A tryptophan on a strand of the target offers its broad indole ring to a binder, in a site it shares with a methionine, a proline and several basic side chains. The target is the bacterial imidazole glycerol phosphate synthase subunit HisH, and the design is a 91-residue minibinder that meets it with two helices.

Target sequence: MQNLNADPIQADFPVGLIDYGMGNLQSVENALTALRYRVERVVFAPSHMDFLALVLPGVGAFGDCMKSLQDKGFLPFLKQWISTDMPFLGICLGYQILFEESSESDGDEGLGIFKGKVLRFPGGKEKVPHMGWNSVQIAKSSTYLEGISSGDYFYFVHSYYPDVLQKEIILLQTDYGGVSFSSAISRGNLLATQFHPEKSHKKGIQLLTNFLYRAKMARCSEKKAKQ

Starting design: SKREILRLVYKHAFELMDIFFDIFDEIFGGDGLDDEDFELFMEVNKDVQEEYQELLKEIYKEGDKELAKEKLDEYKENFKENVIKKIKEKQ

All structures here are modeled, and every effect on binding is a computed estimate that no experiment has tested. Each step is compared with the current lead, which at first is the starting design. Mutations always refer to the binder.

Problem: Is predicted binding gained or reduced with R3K?

Solution: Neither; it is about unchanged. On helix 1, R3 rests against the target's A61, hydrogen bonds to S105 and forms salt bridges with D64 and D108. Lysine keeps the positive charge and all of these contacts except the D108 bridge, which therefore seems dispensable. The mutation is not kept.

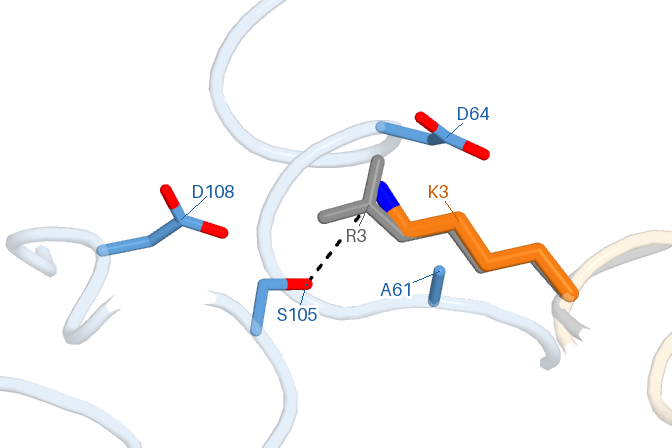
R3K, with the old side chain in gray, the new one in orange and target residues A61, D64, S105 and D108 in blue. Dashes in these pictures mark polar contacts in a single prediction; a bond that most other predictions lack is treated as absent in the text.

Problem: Would Y52L hurt the binder's modeled grip on the target?

Solution: No, binding is predicted to hold steady. Tyrosine and leucine at this helix 2 position both lie against the target's M131, suggesting that the methionine needs no aromatic partner. Elsewhere, the backbone of binder A13 gains a hydrogen bond to target Y155, and binder R3 loses its bridge to target D108. Y52 stays.

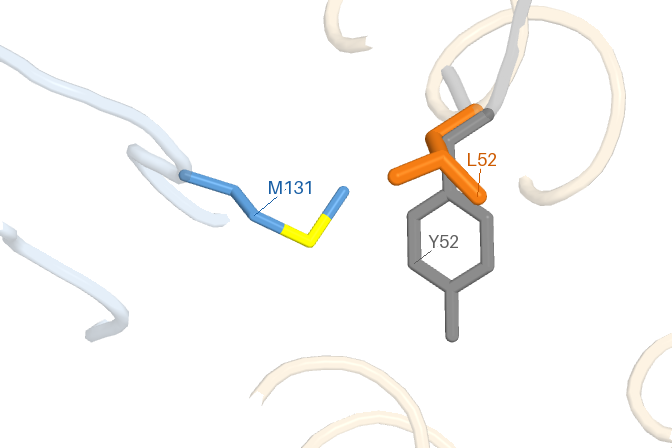
Y52L beside target residue M131.

Problem: Is it correct to say that Y52F outperforms the current lead in predicted binding?

Solution: Incorrect; performance is on par. Phenylalanine keeps the contact with target M131, so the tyrosine hydroxyl appears to add little. Binder R3 lets go of target A61, S105 and D108 at no evident cost. The current lead is unchanged.

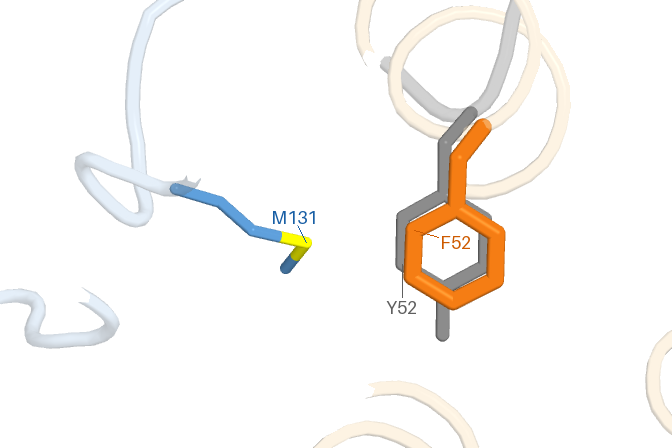
Y52F beside target residue M131.

Problem: Is L56E expected to increase the binder's affinity?

Solution: No; a decrease is expected. L56 on helix 2 covers the nonpolar ring of target P129. Glutamate gives that up for a salt bridge with target R120, and the pose shifts. Binder L6 and L16 reach target R120 and M131, while binder R3 trades target A61, D64 and S105 for D106. The new contacts apparently do not repay the loss of the leucine's fit, and L56 stays.

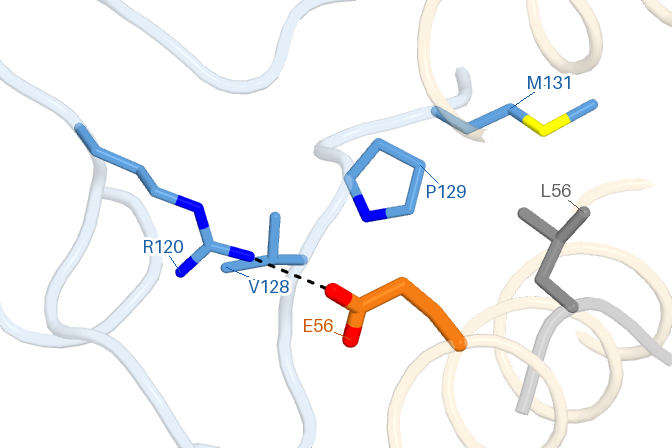
L56E with target residues R120, V128, P129 and M131.

Problem: Does M42W+Y60A represent an improvement in computed binding?

Solution: No, a regression. In the current lead, these helix 2 residues both touch the target, M42 at W133 and Y153, and Y60 at K125 and P129. The variant cannot be placed reliably, so its contacts are unknown. Tryptophan may crowd the target's rings, or alanine may leave a gap, but the effects cannot be separated. Both mutations are dropped.

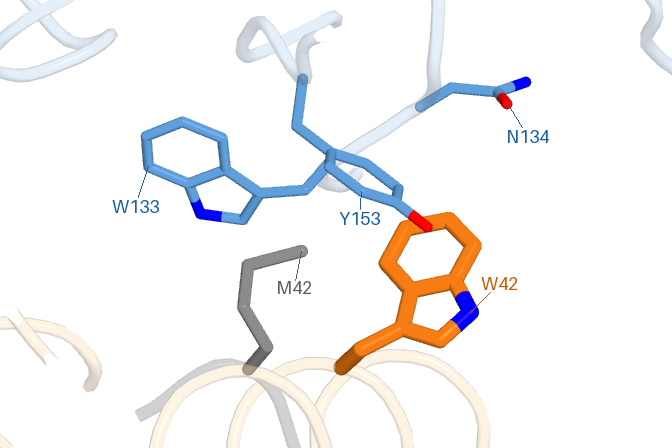
M42W with target residues W133, N134 and Y153.

Problem: Does K61R bring a gain or a reduction in predicted binding?

Solution: Neither; binding is essentially the same. This helix 2 position makes no lasting contact with the target as lysine or as arginine, and the charge is preserved. Only the bridge from binder R3 to target D108 is lost. K61 stays.

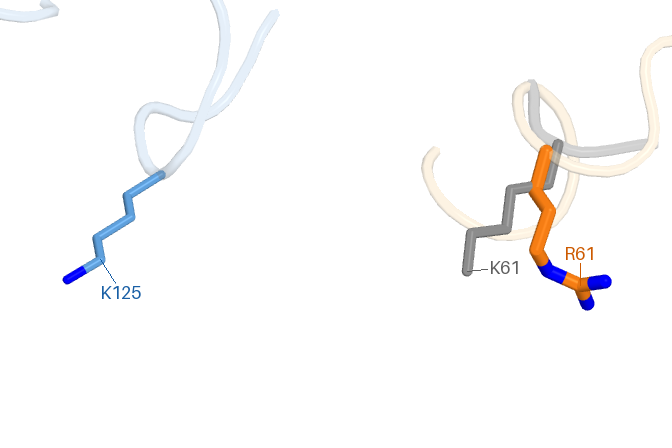
K61R with target residue K125.

Problem: Would F14H weaken the binder's modeled hold on the target?

Solution: No, it is expected to stay about level. F14 on helix 1 sits among target V59, Y155, V157, H196 and K199. The smaller, more polar histidine retains V59, V157 and H196. Binder L16 also gains target M131, while binder R3 loses target A61, S105 and D108. The phenyl ring seems inessential, but without a gain the mutation is not adopted.

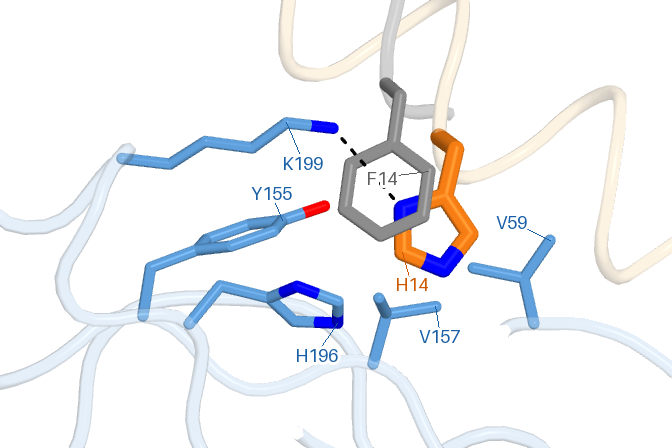
F14H with target residues V59, Y155, V157, H196 and K199.

Problem: Is it correct that Y60L is predicted to bind better than the current lead?

Solution: Incorrect; the two are comparable. Leucine loses the tyrosine's contacts with target K125 and P129 and finds no stable replacement. Binder Y10 also loses target H158 and its bond to the S159 backbone. In this pose the ring at position 60 appears expendable, although Y60 remains in the current lead.

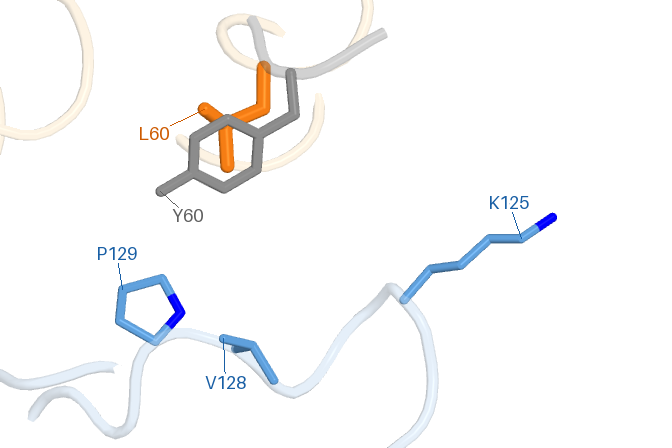
Y60L with target residues K125, V128 and P129.

Problem: Is Y52F+L56K expected to raise affinity for the target?

Solution: No; it is expected to lower it. F52 still meets target M131, while K56 replaces nonpolar contact at target P129 with hydrogen bonds to the backbone of E126, V128 and P129. Because Y52F alone is neutral, the lysine is the likelier cause. Its new bonds may not cover the cost of pulling a charged group away from water. Neither mutation is kept.

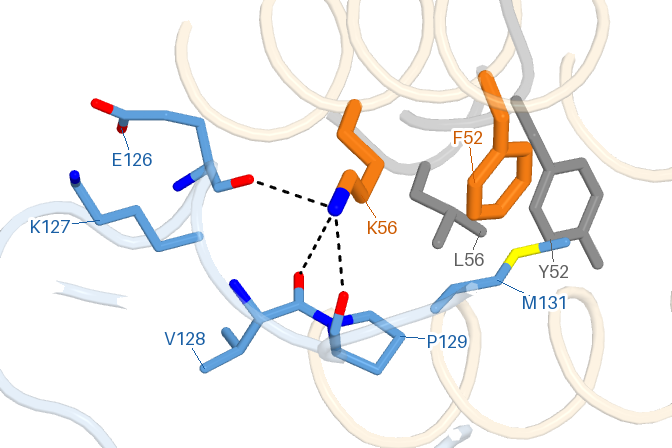
Y52F+L56K with target residues E126, K127, V128, P129 and M131.

Problem: Does L56R represent an improvement in predicted binding?

Solution: No, it is a setback. The leucine that lies on target P129 is gone, and the modeled complex is too uncertain to show what arginine does instead. With glutamate and lysine variants also faring worse, the reasonable inference is that this position disfavors charge of either sign. L56 stays.

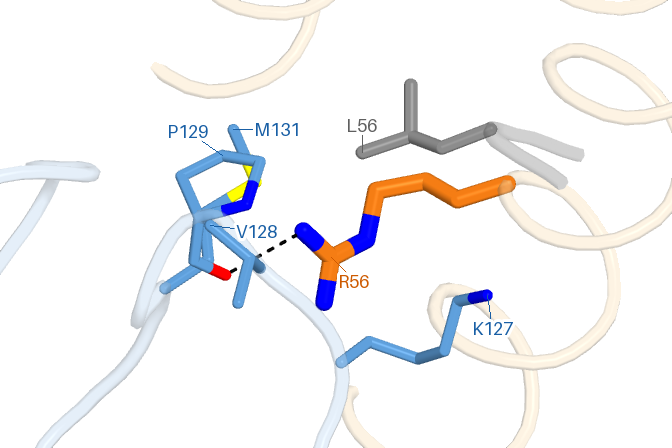
L56R with target residues K127, V128, P129 and M131.

Problem: Is predicted binding gained or reduced with L6E+F14V?

Solution: Gained, and by a large margin. On helix 1, L6 only grazes target S159, whereas E6 lies along target R120 and forms a salt bridge with it. V14 keeps target V59 and V157 but releases Y155, H196 and K199. The pose shifts, bringing binder V9 onto target P129 and binder M17 onto target V157 and K199, as binder R3 leaves target A61, D64 and S105.

The charge pair may anchor the helix while the smaller valine lets it settle, but neither mutation is tested alone, so the credit belongs to the pair. This variant becomes the current lead.

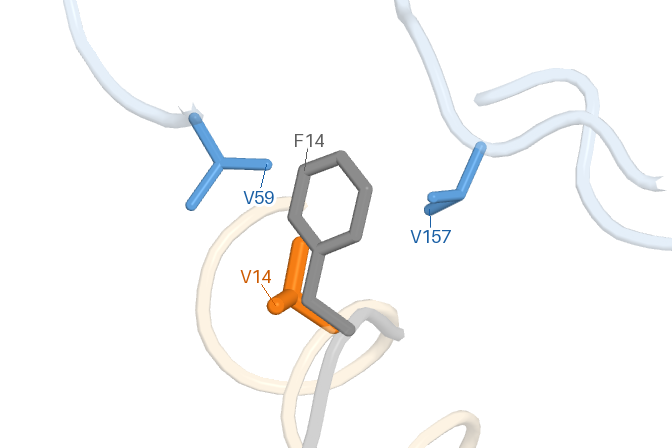
F14V with target residues V59 and V157, the old binder laid onto the new pose.

Problem: Would D35E+Y60H hurt the binder's modeled grip?

Solution: Yes, it is predicted to weaken binding. In the new pose, D35 on helix 2 forms a salt bridge with target K202, and Y60 leans on target K127 while hydrogen bonding to the V128 backbone. E35 keeps the charge but loses the bridge, and H60 only brushes K127 and V128. Side-chain length may matter at either position, though the blame cannot be divided. Both mutations are discarded.

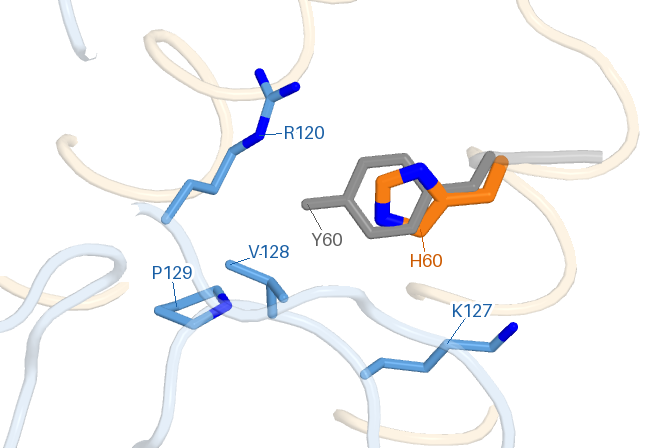
Y60H with target residues R120, K127, V128 and P129.

Problem: Is it correct to say that F38L+L56F outperforms the current lead in computed binding?

Solution: Incorrect; it underperforms severely. F38 on helix 2 nestles against target W133 and H201, whereas leucine hardly reaches W133. L56, which now rests on target K127, becomes a ring spanning E126, K127 and V128. Some contacts form elsewhere, but binder E6 no longer lies along target R120, and binder D35 loses target K202. Lost aromatic contact at 38, excess bulk at 56 or both could be responsible. The current lead stands.

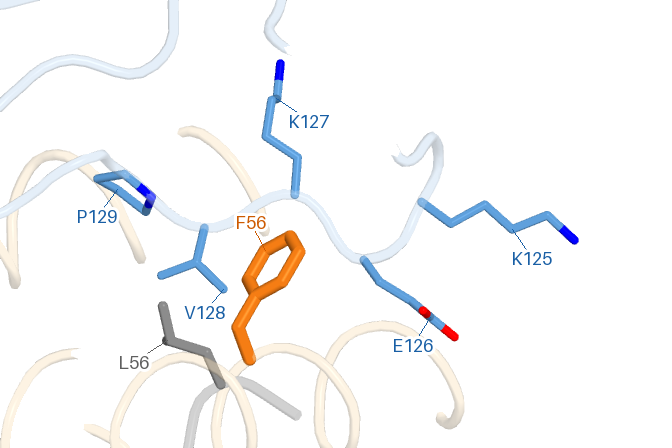
L56F with target residues K125, E126, K127, V128 and P129.

Problem: Is F21T+L56E expected to increase affinity?

Solution: No; a large decrease is expected. F21 on helix 1 fits against target W133, Y155 and K199, while the small, polar threonine only skims K199. E56 makes just glancing contact with target K127, V128 and P129. Binder E6 and V9 also lose their close fit with target R120 and P129. L56E is unfavorable by itself in the starting design, so F21T cannot take all the blame, though losing its ring plausibly adds to the damage. Neither is carried forward.

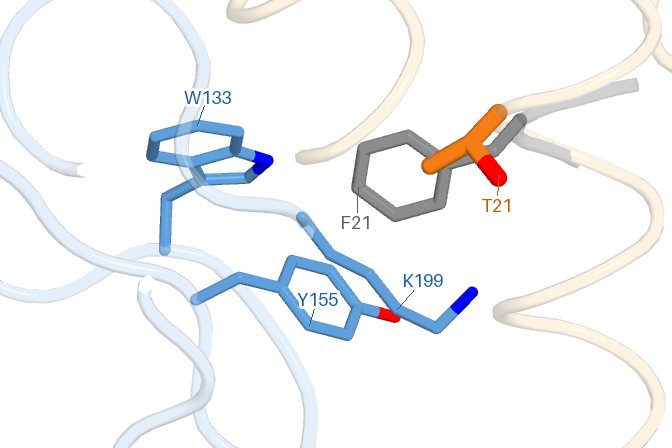
F21T with target residues W133, Y155 and K199.

Problem: Does Y10D represent an improvement in predicted binding?

Solution: Yes, an improvement. Y10 on helix 1 lies against target G60, V157 and H158. Aspartate exchanges these contacts for a salt bridge with target R120 and a hydrogen bond to S159, joining binder E6 at the arginine. This polar pairing seems to outweigh the loss of the ring, even as binder F21 parts from target W133 and binder L33 from target H201. Y10D joins the current lead.

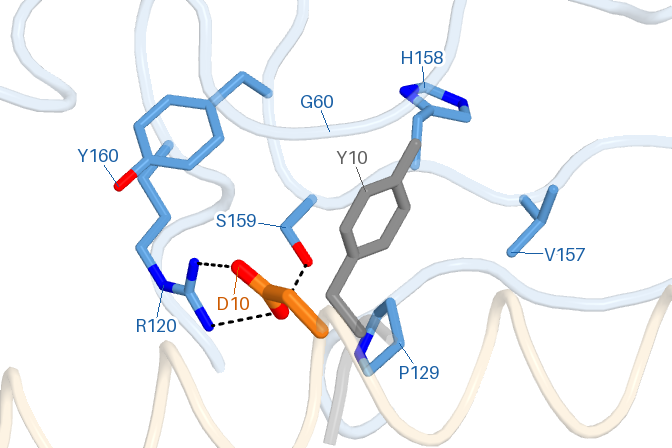
Y10D with target residues G60, R120, V157, H158 and S159.

Problem: Is computed binding gained or reduced with R3H?

Solution: Neither; it is much the same. R3 now hydrogen bonds to the backbone of target E104, and histidine makes no persistent contact. As with R3K, the result suggests that this position contributes little. R3 stays.

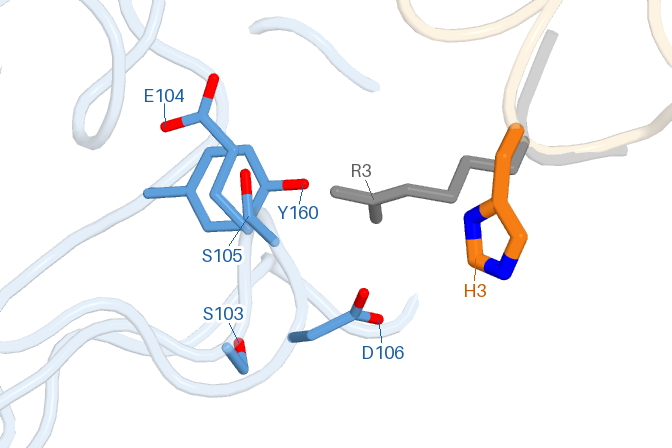
R3H with target residues S103, E104, S105, D106 and Y160.

The best design overall is L6E+Y10D+F14V, which has a confidently modeled interface and is predicted to bind far better than the starting design.

Final design: SKREIERLVDKHAVELMDIFFDIFDEIFGGDGLDDEDFELFMEVNKDVQEEYQELLKEIYKEGDKELAKEKLDEYKENFKENVIKKIKEKQ

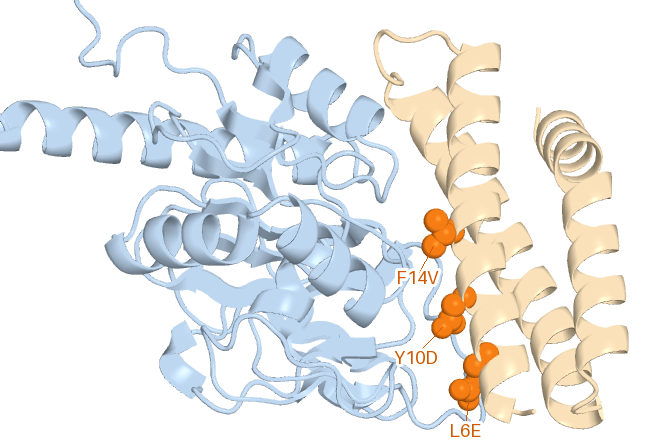
The whole final complex, with the target in pale blue, the binder in pale orange and the side chains that differ from the start as orange spheres.

On helix 1, the predictions favor acidic side chains at binder positions 6 and 10, facing target R120, with position 10 also bonding to target S159. A compact valine at 14 suits target V59, although its benefit is seen only together with E6. Nonpolar contacts complete this face, with binder V9 on target P129, binder L16 on target M131, and binder M17 and F21 on target Y155 and K199.

On helix 2, the favored design surrounds target W133 with the binder's F38, F41, M42 and N45. It keeps leucine at 56 and tyrosine at 60 against target K127. Position 52 faces target M131 and, in the starting design, accepts tyrosine, phenylalanine or leucine. Binder positions 3 and 61 appear to matter little.

The clearest thing to avoid is a charge at position 56. The predictions also disfavor variants that shrink F21 or F38, enlarge M42 or L56, or combine D35E with Y60H, but each of those warnings rests on paired mutations.